# Editing a nanobody against a BolA family protein

The target is a BolA protein family transcriptional regulator from Gammaproteobacteria.

Target sequence: MTKDQIRDLIQAGLPNAQVDVRGDDGQHFEAVVICPDFAGKMPIAQHRMVYATLGDKMGRDIHALQLTTRAAP

Starting nanobody, numbered sequentially along the chain: QVQLVESGGGLVQAGGSLRLSCAASGFTLRTGIVAWYRQAPGKEREWVAAINLGGGSTRYADSVKGRFTISRDNAKNTVYLQMNSLKPEDTAVYYCNVMRVGPSLEVEEYWGQGTQVTVSA

Here is the predicted structure of the unmutated complex.
């Protein structure tokens, strides 16, 4: 998958989020997701919400993804 | 060097309108989330509205839905809050907040100094 495909999947599942993805090598991806829907949630819950947008592609089509999340107001 | 500057506050009669501006300098408002907050005397700061600069989606607190509109002007590097049908309970200092992802994938957060809005009965 490309970084743009990953960004689009996350954005579709979290419409209110600001999503930034890097990974021009197509192998190692980094994503930063800032989202209002993360408010009041622990970081592990926030990460699970992002992973849910990727479904089974995580581990099949996405080899490595580092994830940073932030609640937005 | 990096600044957010709010402007457009003032005194207005109930039912009137004001447009607040949040102008960024030292960086470009291309992506990120811009939010307006307000704080009335003796109260906690409360969220009012937000715009996701990437996709343009907007959100509003229930107390302002239908009366306030958040928008942006990329050419002026500015986000606006159009406030219509103002009520005395809208009286507060209004603050602009930006959350964005910096060049090193770090989350950055900036606040303006605030602009006073006073709505007289």

Every structure and effect on binding here is a computer prediction, not a measurement.

1. How would you rate histidine in place of the binder's Asn52, with methionine in place of Val107: does it help, hurt or do neither? It is predicted to hurt, so the starting design stays. His52 rests against target Asn16 but loses the hydrogen bond to the backbone of target Ala17. Met107 keeps target Ile34 and Arg70 and adds Val32. The lost bond may outweigh that gain, though neither edit is tested alone.

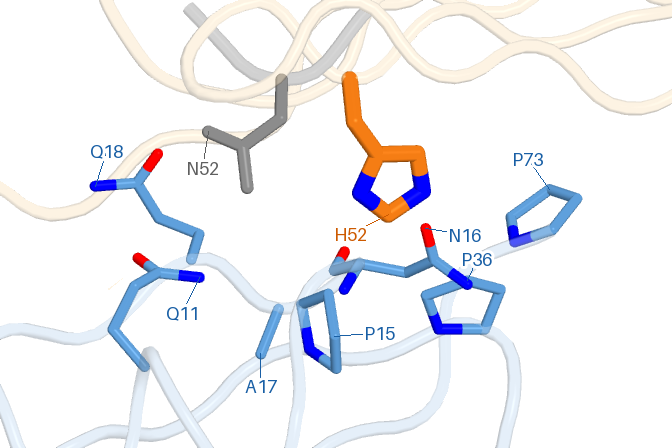
Histidine (orange) in place of Asn52 (gray), with target residues including Asn16, Ala17 and Gln18 in blue. The close-ups each come from a single predicted structure, whose polar contacts are dashed; the discussion ignores those that don't recur across predictions.

2. Does lysine in place of Arg59, with asparagine in place of Pro103, reduce affinity? Yes, predicted affinity falls, and both edits are dropped. Arg59 lay against target Pro36, while the Pro103 backbone hydrogen-bonded to target Arg22. This candidate cannot be placed reliably, so the cause stays open.

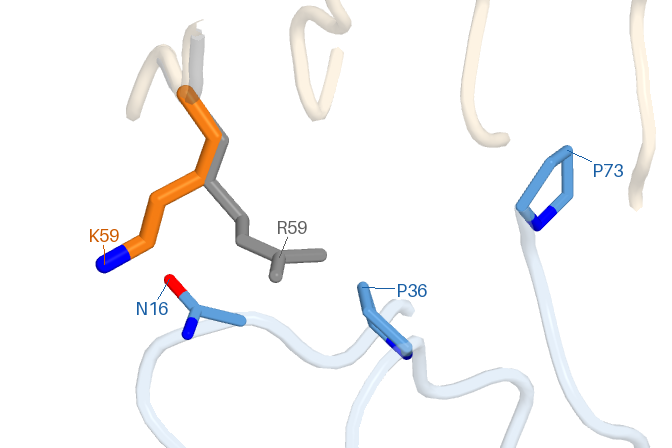
Lysine in place of Arg59, overlaid on the earlier pose near target Asn16, Pro36 and Pro73.

3. Is aspartate in place of Leu105 beneficial, detrimental or neutral? It is predicted to be strongly detrimental and is discarded. Leucine nestled against target Arg22, Glu30 and Val32, whereas aspartate gives no dependable pose. A short, negative side chain probably sacrifices nonpolar contact and repels Glu30.

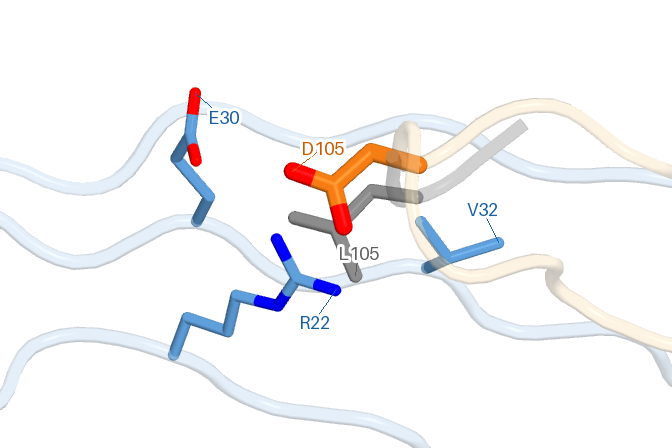
Aspartate in place of Leu105, overlaid on the earlier pose near target Arg22, Glu30 and Val32.

4. Does glutamate in place of Met99, with arginine in place of Pro103, help, hurt or do neither? It hurts predicted binding badly and is rejected. Met99 touched target Ile34 and Ala72, and the new complex is too uncertain to read. Burying a charge against those nonpolar residues is a plausible cost.

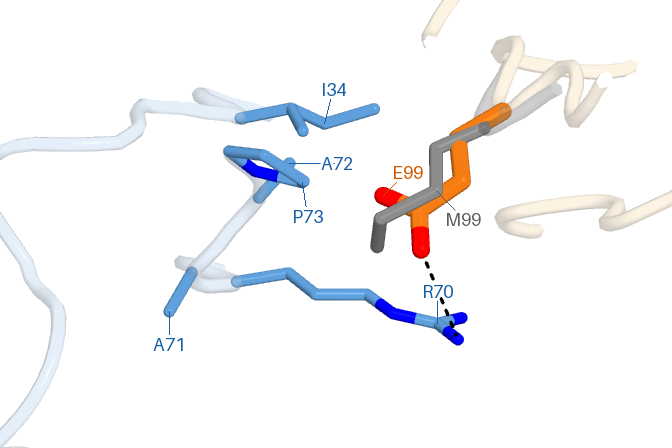
Glutamate in place of Met99, with target Ile34, Arg70 and Ala72.

5. Does tyrosine in place of Arg59 weaken binding? Yes, predicted affinity drops sharply, so arginine stays. No trustworthy pose remains to show what becomes of the contact with target Pro36. This lone edit suggests that a rigid ring cannot stand in for arginine's flexible reach and polar tip.

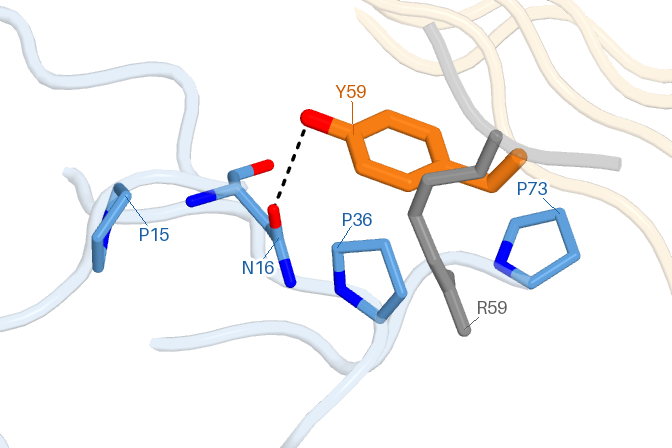
Tyrosine in place of Arg59, with target Pro36 and Pro73.

6. Which word fits serine in place of Thr31, with glutamate in place of Val107: beneficial, detrimental or neutral? Detrimental, by a large predicted margin, and neither is kept. Thr31 only grazed target Gln18, while Val107 sat against target Ile34 and Arg70. The new pose is uncertain, but placing a charge beside Ile34 seems the likelier problem.

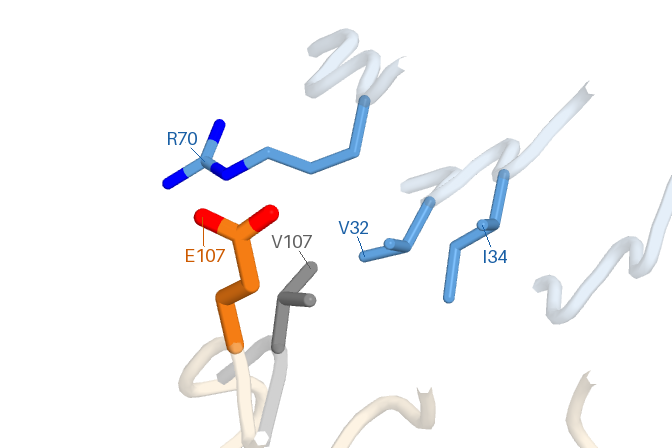
Glutamate in place of Val107, overlaid on the earlier pose near target Val32, Ile34 and Arg70.

7. How would you rate tyrosine in place of Ser57, with arginine in place of Pro103? The prediction is neutral, leaving the starting design as the best design so far. Ser57 brushed target Asn16, and Tyr57 reaches target Pro15. Arg103 preserves the hydrogen bond to target Arg22, presumably because the backbone makes it.

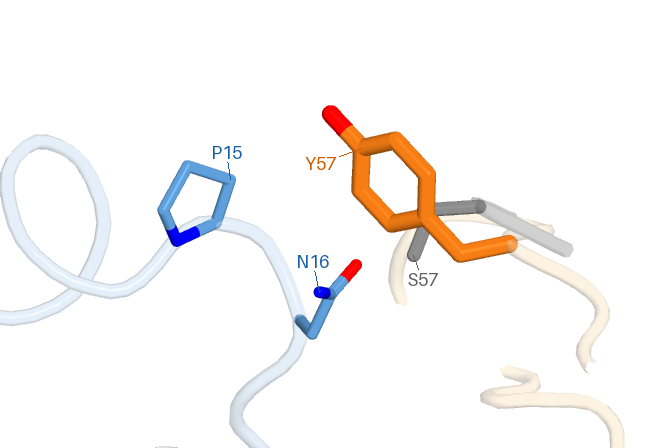
Tyrosine in place of Ser57, with target Pro15 and Asn16.

8. Does asparagine in place of Gly55, with isoleucine in place of Val107, reduce affinity? No, predicted affinity rises, and both edits carry forward. Glycine had no lasting contact, but Asn55 hydrogen-bonds to the backbone of target Pro15. Ile107 adds target Val32 to Ile34 and Arg70, and binder Met99 also reaches Arg70. The new bond, the fuller nonpolar contact or both could explain the gain.

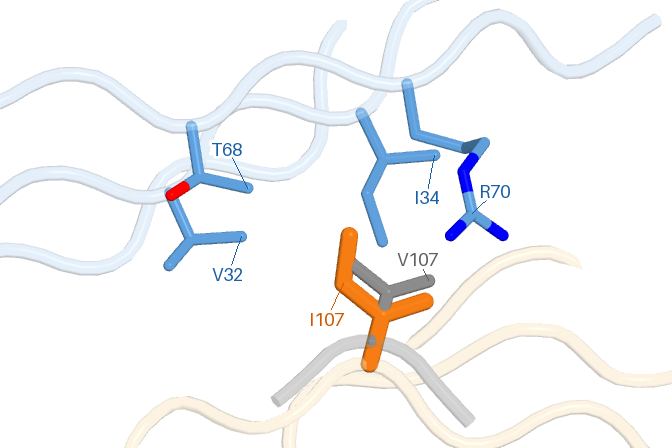
Isoleucine in place of Val107, with target Val32, Ile34, Thr68 and Arg70.

9. Is glutamate in place of Ser104, with arginine in place of Leu105, beneficial, detrimental or neutral? It is predicted to be detrimental and is set aside. Glu104 loses serine's faint contact with target Arg22. Arg105 forms a salt bridge with target Glu30, but gives up target Val32 and brings its positive charge close to Arg22. Repulsion and lost packing may outweigh the bridge.

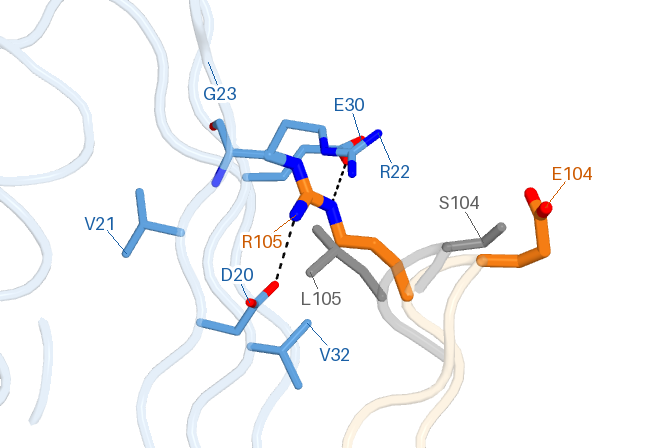
Arginine in place of Leu105 and glutamate in place of Ser104, with target Arg22, Glu30 and Val32.

10. Does serine in place of Gly32, with phenylalanine in place of Ala50, help, hurt or do neither? It hurts modelled binding, so neither stays. Phe50 meets target Ala72 and Pro73, where alanine only skimmed Pro73. However, the backbone hydrogen bond to target Gln18 passes from binder position 32 to Thr31, and binder Met99 loses target Ile34. The added bulk may disturb the surrounding fit.

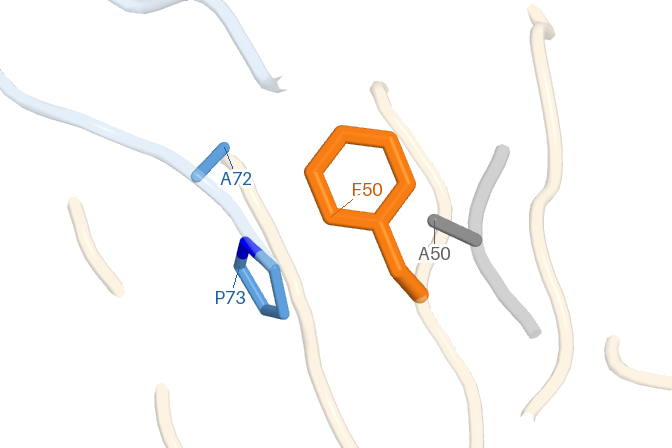
Phenylalanine in place of Ala50, with target Ala72 and Pro73.

11. Does alanine in place of Val101, with isoleucine in place of Leu105, lower affinity? No, computed affinity seems steady, and the best design so far is unchanged. Ala101 keeps target Asp20 and Val32 but loses Ile34, while Ile105 retains leucine's partners. New backbone hydrogen bonds, from binder Gly54 to target Gln18 and binder Gly102 to target Arg22, may compensate.

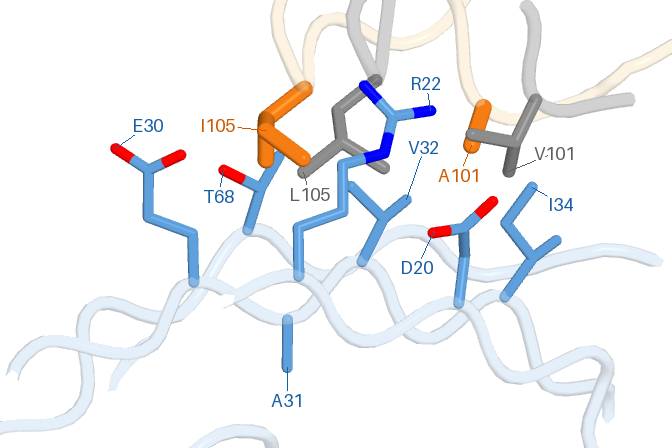
Isoleucine in place of Leu105 and alanine in place of Val101, with target Asp20, Arg22, Val32 and Ile34.

12. Would you call threonine in place of Met99, with tryptophan in place of Ile107, beneficial, detrimental or neutral? Detrimental, by prediction, and the candidate is dropped. Thr99 keeps target Ile34 but trades Arg70 for Ala72. Trp107 retains target Arg70 while losing Val32 and Ile34, suggesting that its broad ring fits this patch poorly.

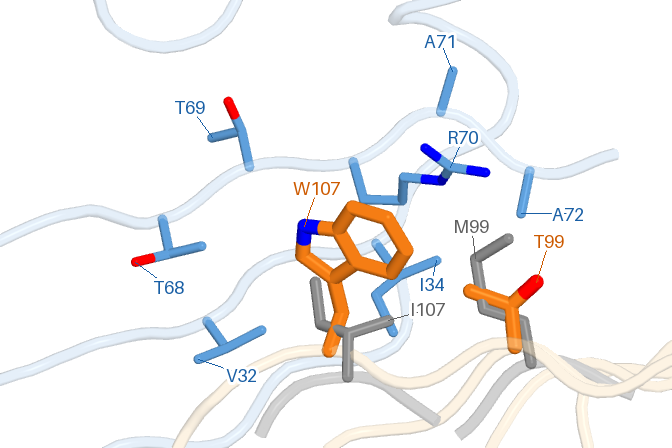
Tryptophan in place of Ile107 and threonine in place of Met99, with target Val32, Ile34, Arg70 and Ala72.

13. How would you rate leucine in place of Met99, with glutamate in place of Ile107? It is predicted to hurt greatly and is rejected. Both original residues leaned on target Ile34 and Arg70, and the candidate has no reliable pose. As in candidate 6, glutamate at 107 is suspect, though again it is not isolated.

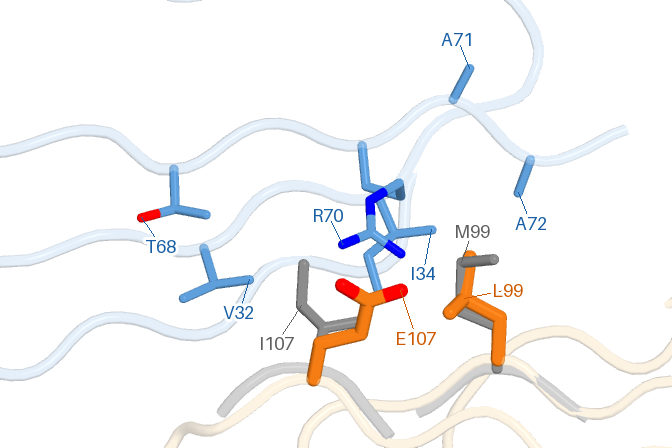
Leucine in place of Met99 and glutamate in place of Ile107, overlaid on the earlier pose near target Val32, Ile34 and Arg70.

14. Does phenylalanine in place of Leu105 reduce affinity? No, predicted affinity increases, making this the best design so far. The ring keeps target Arg22, Glu30 and Val32 and extends to Asp20, Val21 and Ala31. A flat, uncharged side chain probably covers more of this strand surface without repelling its mixed charges.

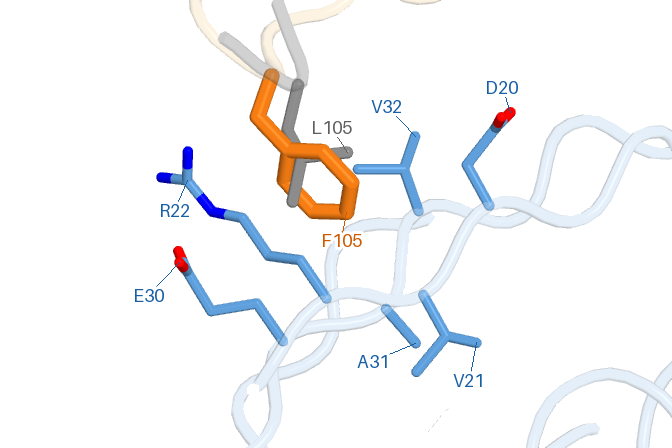
Phenylalanine in place of Leu105, with target Asp20, Val21, Arg22, Glu30, Ala31 and Val32.

15. Is serine in place of Arg59, with tryptophan in place of Phe105, beneficial, detrimental or neutral? It is predicted to be severely detrimental, and neither edit survives. Ser59 loses arginine's contact with target Pro36 and its hydrogen bond to the backbone of target Pro73. The pose shifts, yet Trp105 keeps phenylalanine's partners except target Ala31. That points tentatively to position 59.

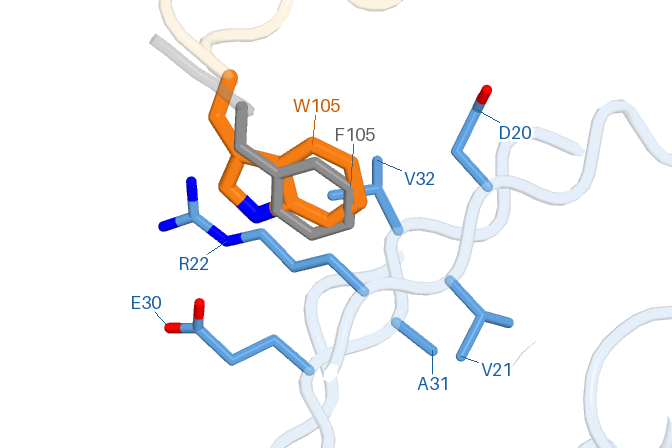
Tryptophan in place of Phe105, with target Asp20, Arg22, Glu30, Ala31 and Val32.

16. Does tyrosine in place of Ser57, now on its own, help, hurt or do neither? Neither, according to the prediction, so serine stays. Tyrosine lies against target Pro15 and Asn16, where serine had no stable contact. These loop contacts apparently add little, echoing candidate 7.

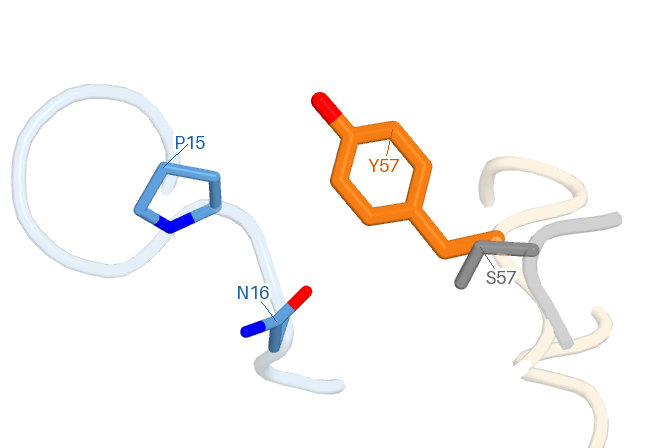
Tyrosine in place of Ser57, with target Pro15 and Asn16.

17. Does serine in place of Arg30, with isoleucine in place of Val101, weaken binding? No, predicted affinity improves, and both edits are kept. Binder position 30 has no persistent target contact before or after. Val101 touched target Asp20 and Val32, and isoleucine adds Gln18, Val19 and Ile34, while binder Asn52 gains a hydrogen bond to Gln18. Fuller packing is the likelier explanation, though the edits are not separated.

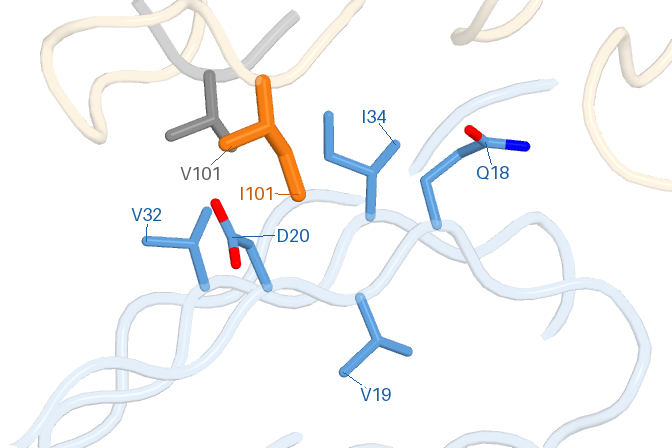
Isoleucine in place of Val101, with target Gln18, Val19, Asp20, Val32 and Ile34.

The best design overall is candidate 17, carrying Ser30, Asn55, Ile101, Phe105 and Ile107. It is predicted to bind far better than the starting nanobody, with moderate confidence in its modelled interface.

Final sequence: QVQLVESGGGLVQAGGSLRLSCAASGFTLSTGIVAWYRQAPGKEREWVAAINLGNGSTRYADSVKGRFTISRDNAKNTVYLQMNSLKPEDTAVYYCNVMRIGPSFEIEEYWGQGTQVTVSA

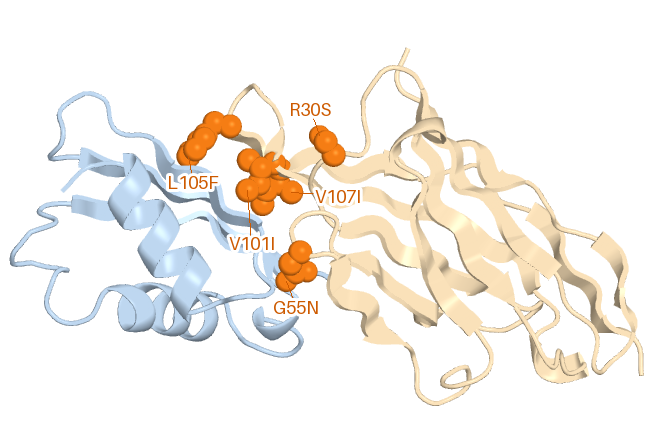
The final complex, with the target pale blue, the binder pale orange and side chains that differ from the start as orange spheres.

What does this target want from a binder? The predictions favor nonpolar side chains in the binder's CDR3 loop, spread over the target's strands around Val32 and Ile34: methionine at 99, isoleucine at 101 and 107, and phenylalanine at 105. Only the gain from Phe105 is shown by a lone edit. Around this core, they favor keeping binder Arg59 against target Pro36 and Pro73, along with the hydrogen bonds from binder Gly32, Asn52 and Asn55 to the target stretch from Pro15 to Gln18.

The predictions most clearly disfavor aspartate at binder position 105 and tyrosine at 59. Paired edits also warn against other replacements of Arg59, glutamate at 99 or 107, arginine at 105 and tryptophan at 107. Added bulk seems most useful when it is uncharged and extends the existing contact with the target's strands.